# An antibody Fv against a YlxR domain-containing protein

## The covered surface

The binder covers a largely basic face of a YlxR domain-containing protein, where strands, loops and helices present lysines and arginines among exposed hydrophobic side chains. None of these binders has been made or assayed, and both structures and binding outcomes are computed.

Target sequence: MKKHIPIRMCIVCKNRFEQNMLFRFKVVLGDIVPKAEHGRSGYLCQNCIEREDKVLQKAFSKICKNLNTKITQQGLKEIFLNGKD

Starting Fv: VH: EVQLVESGGGLVQPGGSLRLSCAASGFTFSEYNMNWVRQAPGKGLEWVGEIVPIELAVTTHYAESVKGRFTISRDDSKNSLYLQMNSLKTEDTAVYYCARLSYIYTSSGSYTPTLDPWGQGTTVTVSS VL: DIVMTQTPLSLSVTPGQPASISCKSSQSLLLRPNKNQLNWVLQKPGQSPQRLIYEASKRFSGVPDRFSGSGSGTDFTLKISRVEAEDVGVYYCMQTLDDLTFGQGTKLEIK

Here is the predicted structure of the unmutated complex.
């Protein structure tokens, strides 16, 4: 029996991937919360987390108008990679 | 049968406005990124913009040459894509195509995007 | 924006002879190793554009095997091993890594 893996879109490159290849997050009251398991989510691929701060900020600003913090590559890596061990 | 049909092209004076439509059929329209691409007479293809159904928020993206003047929208209940063109310039004279961004499974959980299908195009002429 | 540069812009070929078209991008198109976000598109005279090659080197269903794509990163090539009359038209490279951009096009004519 084949394993079902949802297909999701990276918010930066807009390419589609199996969900297990993506960092999953929610925006909660202007904050990016990792490892969201329920509700509407955003996704970021492993290559796009390496993109320039300007590119990342542009993509996140289009999906949430009231972010509390400036989006940077380093900030996103701390959110997603510290939890991926 | 997957189809895209553009309409709404015509002759308009510089500074004028025009709204293009693209009717979609044969696929689940709401799930796909949709694009506008134009081609000036005797010239190459130029991407105009896209509308992306990101789960958290629908987003739009535009070529620098049309930013602030053109607006892409969609009505998923009508399977329709729109291009509102304002402050038109003679440089906007072109055939305008709508195109669906499709995804092809490649390997290892990856998909690659392509434009397929393309509509037949609708002609916009901006001339005084 | 990612700039795509094609050479030559025009090509006249005797039927049965090979053709080669170059496409260079202003930045790497690799999403990840071996996953180049590069398409080739053909526009035949009087027609809408149609798909030809995806992921730099993979042919779409129905595309003859005389078409081949190669290259990686910033440098890509489309080759036609034996040009036929039906191959006339304008060939575009198109990147899909970011907001879509096209090369200027290469017009292929039969001599």
């Amino acid at each position: 029996m084949k394993k079902h893996i949802p297909i999701r879109m990276c918010i930066v490159c807009k390419n589609r991937f199996e969900q297990n290849m993506l960092f999953r997050f929610k925006v909660v009251l202007g904050d990016i919360v990792p490892k969201a398991e329920h509700g509407r989510s955003g996704y970021l691929c492993q290559n796009c987390i390496e993109r320039e701060d300007k590119v990342l900020q542009k993509a996140f600003s289009k999906i949430c108008k009231n972010l509390n913090t400036k989006i940077t590559q380093q900030g996103l890596k701390e959110i997603f990679l510290n939890g991926k061990d | 049968e997957v189809q895209l049909v553009e309409s709404g092209g015509g002759l308009v004076q510089p500074g004028g406005s025009l709204r293009l439509s693209c009717a979609a059929s044969g696929f689940t329209f709401s799930e796909y990124n949709m694009n506008w691409v134009r081609q000036a007479p005797g010239k190459g293809l130029e991407w105009v913009g896209e509308i992306v159904p990101i789960e958290l928020a629908v987003t739009t993206h535009y070529a620098e040459s049309v930013k602030g003047r053109f607006t892409i929208s969609r009505d998923d209940s009508k399977n329709s894509l729109y291009l509102q063109m304002n402050s038109l310039k003679t440089e906007d004279t072109a055939v305008y195509y709508c195109a669906r961004l499709s995804y092809i499974y490649t390997s290892s959980g990856s998909y690659t995007p392509t434009l397929d299908p393309w509509g037949q195009g609708t002609t916009v002429t901006v001339s005084s | 924006d990612i700039v795509m540069t094609q050479t030559p812009l025009s090509l006249s070929v005797t039927p049965g002879q090979p053709a080669s078209i170059s496409c260079k991008s202003s930045q790497s198109l690799l999403l990840r190793p071996n996953k180049n976000q590069l398409n080739w598109v053909l526009q035949k005279p009087g027609q809408s554009p149609q798909r030809l090659i995806y992921e730099a080197s993979k042919r779409f269903s129905g595309v003859p095997d005389r078409f081949s794509g190669s290259g990686s990163g910033t440098d890509f090539t489309l080759k036609i091993s034996r040009v036929e009359a039906e191959d006339v038209g304008v060939y575009y490279c198109m990147q899909t890594l970011d907001d879509l951009t096209f090369g200027q096009g290469t017009k292929l004519e039969i001599k």

Binder residues carry the prefix H: or L: for the heavy or light chain, and unprefixed residues belong to the target. Numbering is sequential along each chain and follows no antibody scheme.

In the starting model, CDR-H3 lies along the target strand from Lys14 to Glu18, while CDR-H2 reaches Phe25, the Arg40 to Gly42 segment, Lys62 and Ile63. The light chain meets Lys14, Asn15, Asn47 and Arg51. Each trial modifies the best design so far, called the incumbent, and is judged against it.

## CDR-H3 and its neighbouring loops

Trial 1 combines H:Asn33Gln, H:Ser108Val and H:Tyr111Gly, and we would expect binding to be much weaker than the incumbent's. H:Tyr111 rests against Ile7 and Arg16, whereas the other two original residues only graze the target. Loss of the aromatic ring is a plausible cause, but the variant cannot be placed reliably and no replacement is isolated.

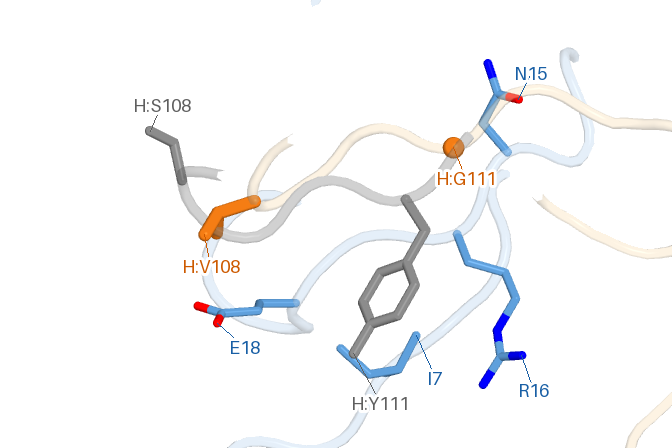
H:Tyr111Gly and H:Ser108Val near Ile7, Asn15, Arg16 and Glu18, with old side chains in gray, new ones in orange and target residues in blue. Throughout, dashed lines are the polar contacts of just the one model drawn; the text counts only contacts that most of the models share.

In trial 2, the binder bearing H:Tyr103His is predicted to underperform the incumbent by a wide margin. The tyrosine hydrogen-bonds to the Lys14 backbone and lies against Asn15 and Arg16. The shorter histidine may make these contacts less well in the starting loop, although the variant has no dependable pose to confirm this.

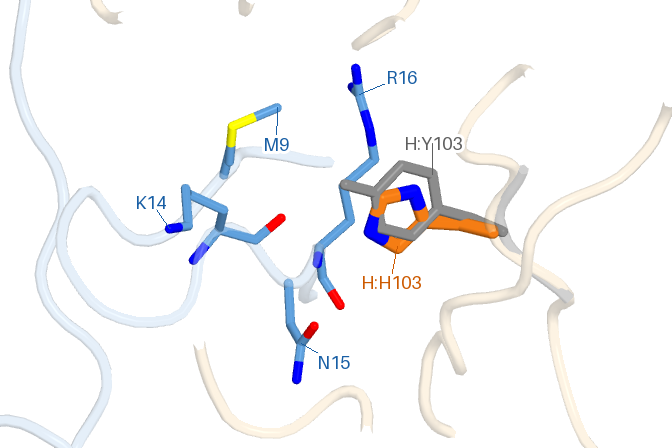
H:Tyr103His, overlaid on the earlier design's pose, with Met9, Lys14, Asn15 and Arg16.

Trial 3 introduces H:Leu56Phe, H:Thr59Ser and L:Leu31Val, which sharply lower predicted affinity from the incumbent's baseline. H:Leu56 nestles among Phe25, Arg40, Ser41, Gly42 and Ile63, H:Thr59 leans on Lys62, and L:Leu31 makes only glancing contacts. A rigid phenyl ring might crowd the H:Leu56 site, and serine gives up a methyl group, but the new binding geometry is uncertain.

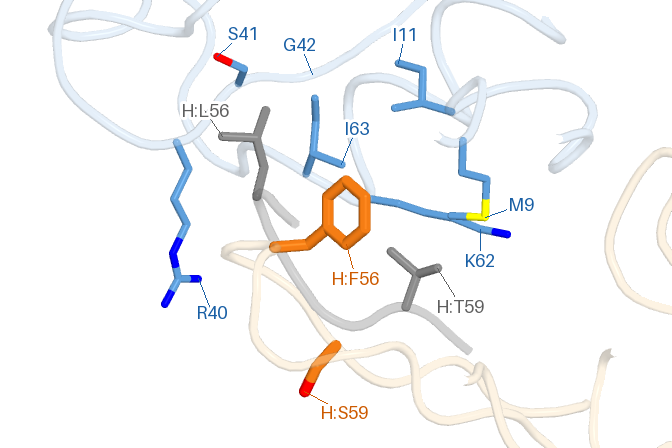
H:Leu56Phe and H:Thr59Ser with Arg40, Ser41, Gly42, Lys62 and Ile63.

In trial 4, the computed affinity of the L:Asn34Gly variant comes out far behind the incumbent's. This CDR-L1 asparagine has no persistent target contact and the variant has no reliable pose, so contacts do not explain the result. Glycine may loosen the loop.

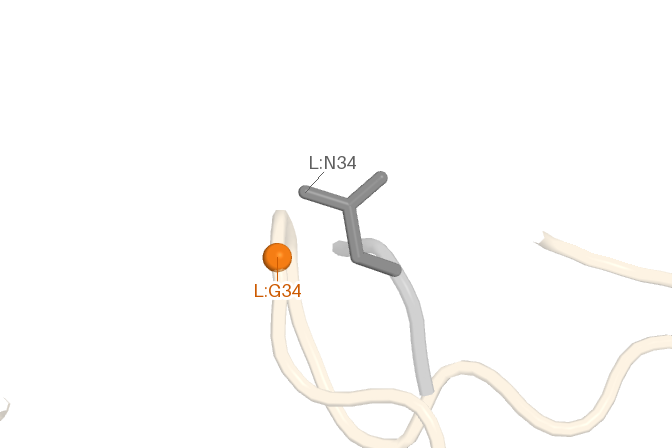
L:Asn34Gly, with no target residue near enough to draw.

Trial 5 evaluates H:Gly109Arg, and this binder is predicted to bind much more weakly than the incumbent. The glycine forms a main-chain hydrogen bond with the backbone of Glu18. Arginine could in principle pair with that glutamate, yet no convincing complex emerges. The close backbone approach may depend on glycine's small size or conformational freedom.

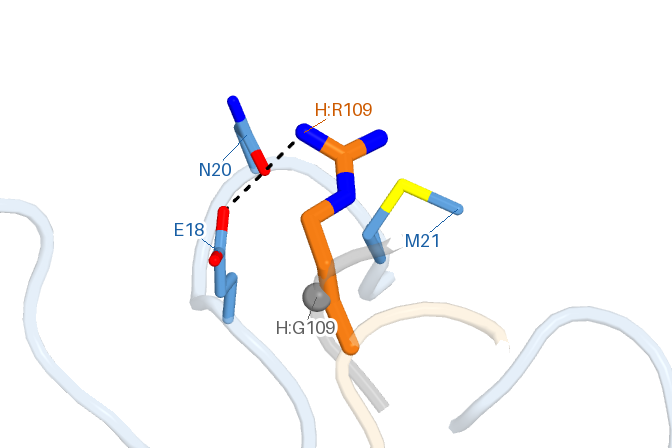
H:Gly109Arg beside Glu18, Asn20 and Met21.

## The light-chain edge

With L:Arg32Glu in trial 6, modelled affinity falls steeply. The arginine lies against Asn47, and the variant's position on the target is unresolved. A basic target evidently does not reward an added acid everywhere. The charge reversal may disturb CDR-L1 itself, though the contacts cannot establish that.

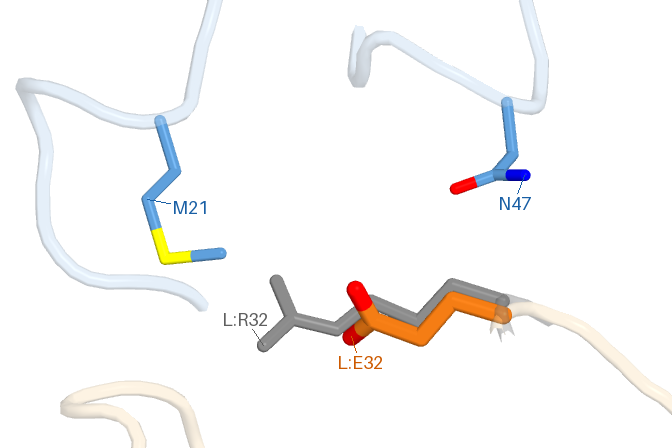
L:Arg32Glu, superposed on the earlier design's pose, with Met21 and Asn47.

For the trial 7 variant, carrying L:Arg32Gly, L:Thr96Asn and L:Asp98Phe, we would expect far weaker binding than the incumbent's. The replacements remove the side chain that meets Asn47, alter a marginal contact with Asn15 and eliminate the carboxylate paired with Arg51. The lost salt bridge may contribute, but there is no trustworthy pose to inspect. The starting design remains the incumbent.

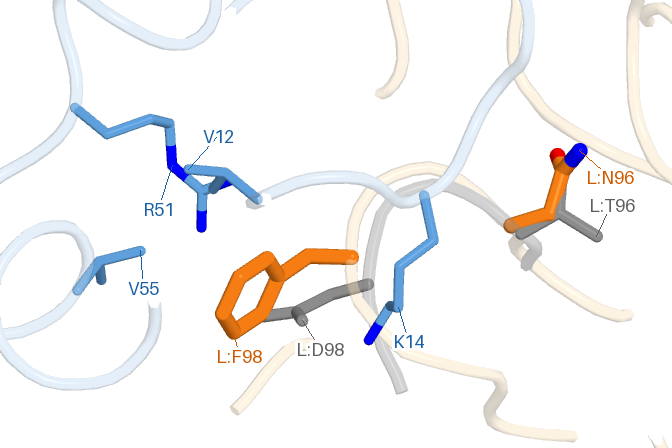
L:Asp98Phe and L:Thr96Asn, overlaid on the earlier design's pose, with Val12, Lys14, Arg51 and Val55.

## The central strand and surrounding basic residues

In trial 8, the binder bearing H:Pro53Lys, H:Tyr103His and H:Ser110Ile is predicted to outperform the incumbent greatly. H:Ser110 has no lasting contact, whereas the isoleucine settles against Phe17 and Met21, a hydrophobic pair suited to a branched aliphatic side chain. H:His103 keeps the tyrosine's contacts with Lys14, Asn15 and Arg16. Neither residue at H:53 engages the target steadily, although removing proline could let CDR-H2 adjust.

Elsewhere, H:Glu50 gains a salt bridge to Lys62, and H:Glu55 gains one to Arg8 along with packing against Tyr43. H:Glu31 loses its backbone hydrogen bond to Arg16, and H:Val52 leaves Met9 and Lys14. Because histidine alone is unfavorable in trial 2, the benefit probably involves one or both of its companions. All three replacements are carried forward in the new incumbent.

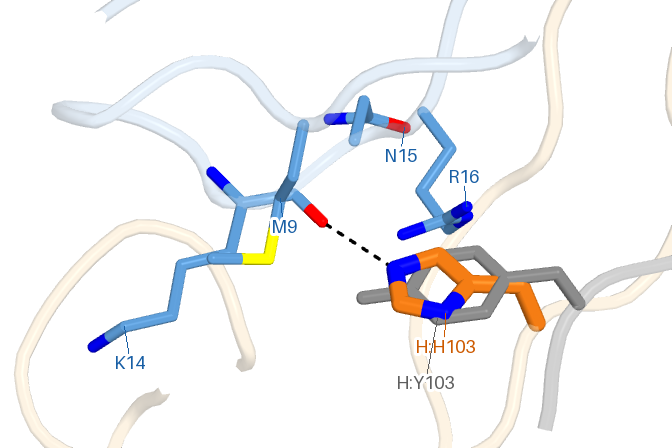
H:Tyr103His with Met9, Lys14, Asn15 and Arg16.

Trial 9 brings together H:Leu101Phe, L:Gln37Asn and L:Asp99Pro, which take predicted affinity far below the incumbent's baseline. In the incumbent, L:Asp99 now pairs with Lys58 and Lys62. Proline forfeits both salt bridges, and the link from H:Glu50 to Lys62 also disappears. L:Asn37 preserves the hydrogen bond to Asn15, while H:Phe101 loses a faint contact with Lys14. Poorer charge pairing is a reasonable explanation, despite a new bridge from L:Asp98 to Lys14.

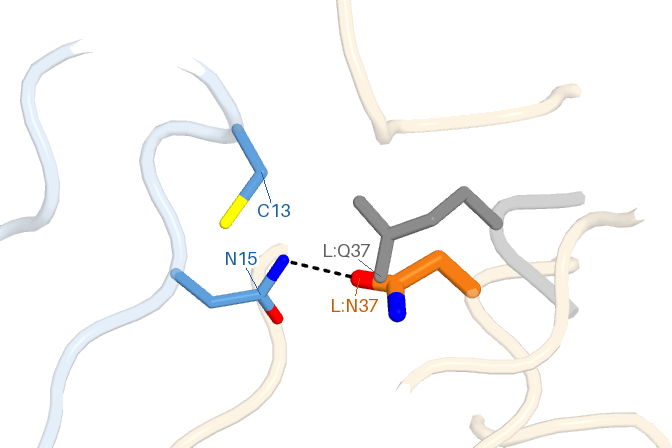
L:Gln37Asn beside Cys13 and Asn15.

In trial 10, the computed affinity of the variant with H:Glu55Asp, H:Ser108Gly and L:Asp98Glu comes out behind the incumbent's. The shorter H:Asp55 still touches Arg40 and Ser41 but loses the Arg8 salt bridge, the Tyr43 packing and the hydrogen bond to the Ser41 backbone. The lengthened acid at L:98 switches from Lys58 to Arg51. H:108 still skims Met21, but neighbouring H:Gly109 loses its bond to Glu18. The acids' reach thus appears to matter as well as their charge, though the added glycine may share responsibility.

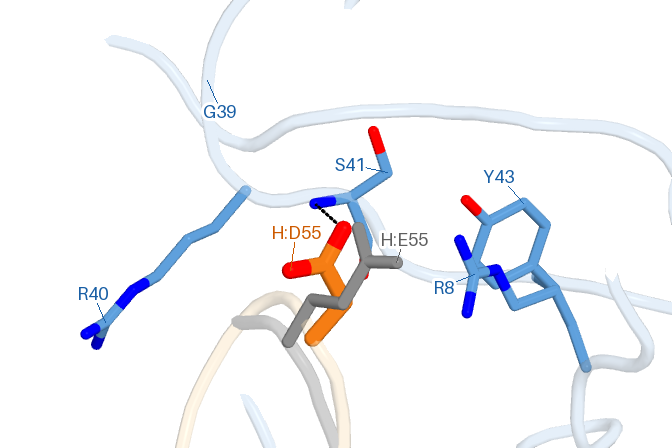
H:Glu55Asp among Arg8, Arg40, Ser41 and Tyr43.

## The interface rim and the heavy-chain loops

Trial 11 evaluates L:Arg32Ala, and this binder is predicted to bind more strongly than the incumbent. Alanine retains only a trace of the Asn47 contact, but adjacent L:Leu31 now packs against Asn15, and H:Leu56 reaches Lys26. A small neutral residue may let CDR-L1 settle, without the negative charge of trial 6 or the flexibility of the glycine in trial 7, both tried in the starting background. This variant becomes the incumbent.

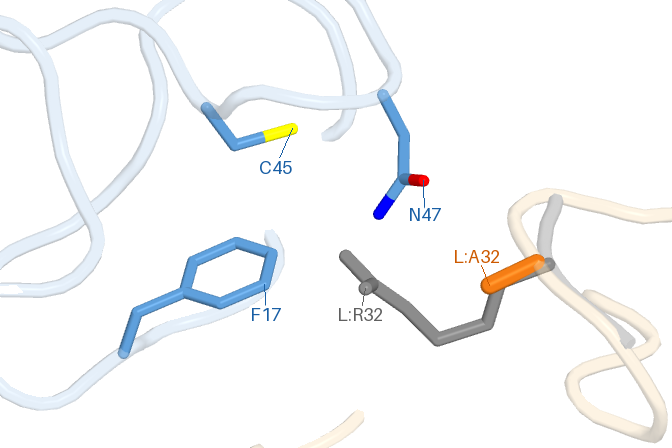
L:Arg32Ala near Phe17, Cys45 and Asn47.

With H:Ile54Met, H:Ser108Val and H:Thr112His in trial 12, modelled affinity drops sharply. Methionine trades the isoleucine's contact with Ile63 for Met9, Ile11 and Lys14. H:Val108 only brushes Met21, as the serine does, and H:His112 loses a slight contact with Asn15. H:Glu50 also releases Lys62 and H:Thr59 leaves Ile63, suggesting a poorer hold on that helix, which cannot be assigned to any one replacement.

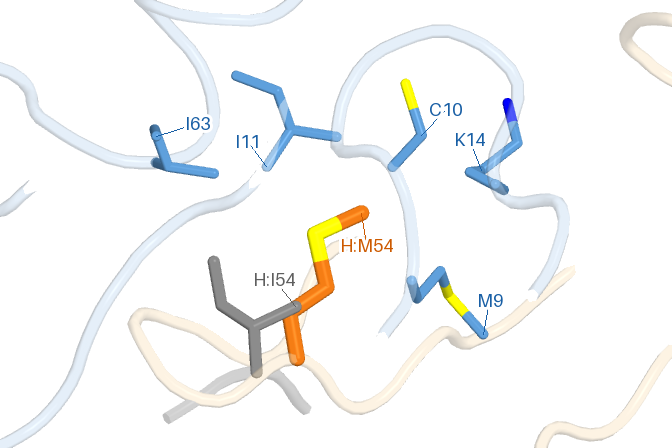
H:Ile54Met with Met9, Ile11, Lys14 and Ile63.

For trial 13, which combines H:Leu101Ile, H:Gly109Asp and L:Asp99Glu, we would expect weaker binding than the incumbent's. In place of glycine's backbone bond, H:Asp109 puts a negative charge close to Glu18. L:Glu99 maintains the bridges to Lys58 and Lys62, but L:Asp98 and H:Glu50 lose theirs to those lysines, and H:Ile101 makes no steady contact. Repulsion may contribute, although the arginine result in trial 5 suggests that losing glycine is costly with either charge.

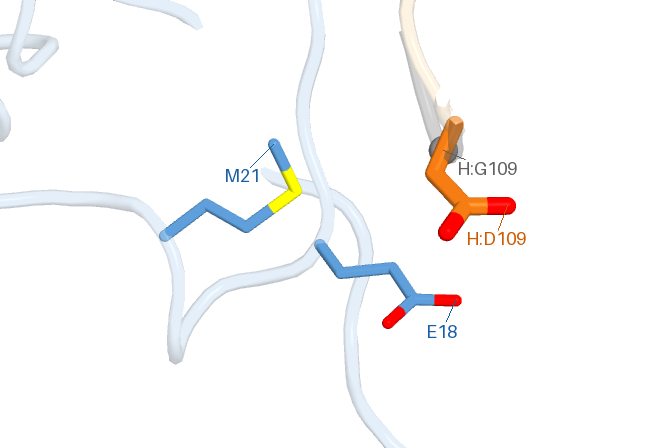
H:Gly109Asp beside Glu18 and Met21.

In trial 14, the binder bearing H:Ser107Gly is predicted to perform much like the incumbent. Neither residue engages the target consistently, so the hydroxyl seems dispensable. The contact between H:Leu56 and Lys26 disappears at no evident cost, which argues against it as the source of the gain in trial 11. The incumbent keeps its serine.

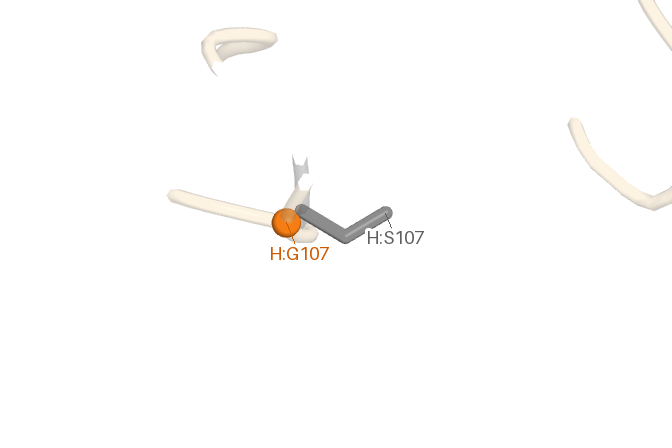
H:Ser107Gly, with no target residue within drawing distance.

In trial 15, H:Tyr111Trp keeps predicted affinity at about the incumbent's baseline. Tryptophan reproduces both the packing against Ile7 and Arg16 and the main-chain hydrogen bond with Arg16. Either aromatic face appears adequate here, and the larger ring brings no clear benefit. Tyrosine is retained.

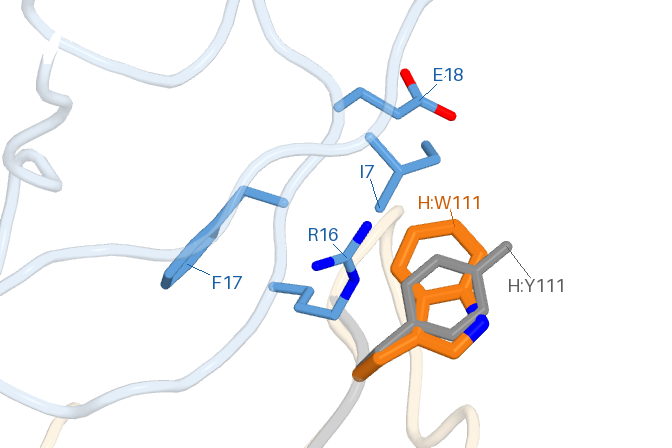
H:Tyr111Trp with Ile7, Arg16, Phe17 and Glu18.

In trial 16, the computed affinity of the H:Ala57Ile variant comes out behind the incumbent's. Alanine lightly touches Ile63, whereas isoleucine lies against Arg40. H:Ile54 gains Ile11, but H:Leu56 loses Phe25, Lys26 and Ser41. The added bulk probably unseats the neighbouring leucine, costing more than the new contacts return.

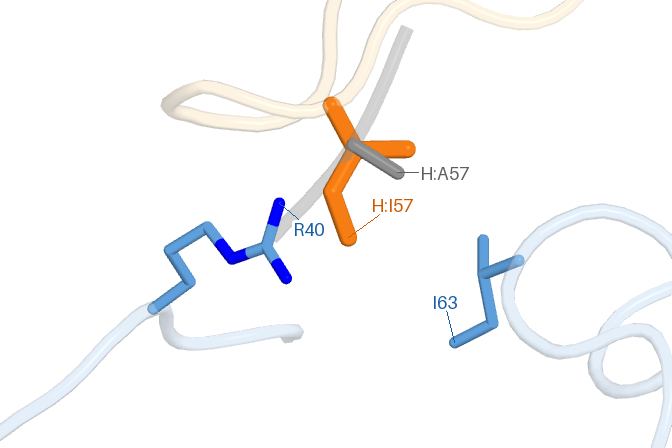
H:Ala57Ile near Arg40 and Ile63.

Trial 17 evaluates L:Gln27Ser, and this binder is predicted to bind about as strongly as the incumbent. Glutamine only grazes Arg51, and serine has no stable contact, consistent with a tolerant peripheral site. H:Leu56 again parts from Lys26 without apparent penalty. The replacement is not carried forward.

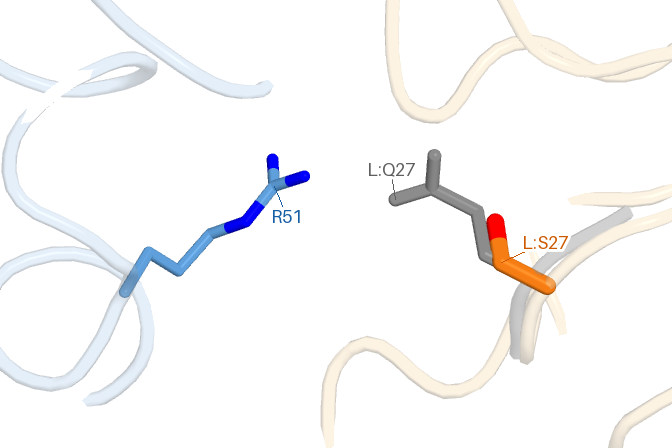
L:Gln27Ser with Arg51.

With H:His103Tyr, H:Thr112Asn and L:Pro33Glu in trial 18, modelled affinity falls far below the incumbent's. The restored tyrosine makes the same contacts as histidine, H:Asn112 loses a marginal contact with Asn15, and L:33 has no steady partner before or after. These local changes explain little. Farther away, H:Glu50 loses Lys62 and H:Glu55 loses packing against Arg40 and Ser41, hinting at a wider shift. The trial does not isolate a preference for histidine.

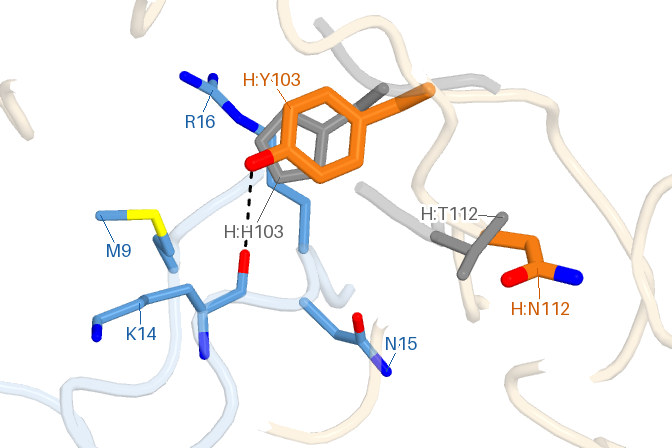
H:His103Tyr and H:Thr112Asn with Met9, Lys14, Asn15 and Arg16.

## The assembled interface

The best design overall is that of trial 11, which carries H:Pro53Lys, H:Tyr103His, H:Ser110Ile and L:Arg32Ala. It is predicted to bind far more strongly than the starting Fv, and its interface is modelled with confidence.

Final Fv: VH: EVQLVESGGGLVQPGGSLRLSCAASGFTFSEYNMNWVRQAPGKGLEWVGEIVKIELAVTTHYAESVKGRFTISRDDSKNSLYLQMNSLKTEDTAVYYCARLSHIYTSSGIYTPTLDPWGQGTTVTVSS VL: DIVMTQTPLSLSVTPGQPASISCKSSQSLLLAPNKNQLNWVLQKPGQSPQRLIYEASKRFSGVPDRFSGSGSGTDFTLKISRVEAEDVGVYYCMQTLDDLTFGQGTKLEIK

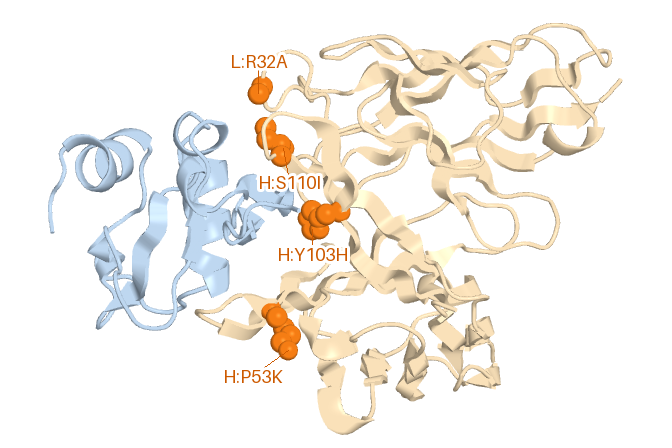
The whole final complex, with the target in pale blue, the binder in pale orange and side chains that differ from the start as orange spheres.

Along the strand from Lys14 to Glu18, the predictions favor a CDR-H3 that combines backbone hydrogen bonds with hydrophobic packing. This means glycine at H:109 and tyrosine or tryptophan at H:111 against Ile7 and Arg16. Isoleucine at H:110 covers Phe17 and Met21, and a hydrogen-bonding ring at H:103 meets the Lys14 backbone, although the benefit of H:Ile110 and H:His103 is seen only jointly with H:Lys53.

Around the basic residues, the favored designs supply acids of suitable reach: H:Glu55 for Arg8, H:Glu50 for Lys14 and Lys62, L:Asp98 for Lys58, and L:Asp99 for Lys58 and Lys62. They also keep H:Ile54 against Ile63, H:Leu56 against Phe25, a polar L:37 beside Asn15, and small alanines at H:57 and L:32.

The predictions argue against bulk at H:57, charged side chains at H:109, glutamate at L:32 and glycine at L:34. With less certainty, because the evidence comes from combined replacements, they also discourage shortening H:Glu55, removing the acids at L:98 and L:99, or stripping the ring from H:111.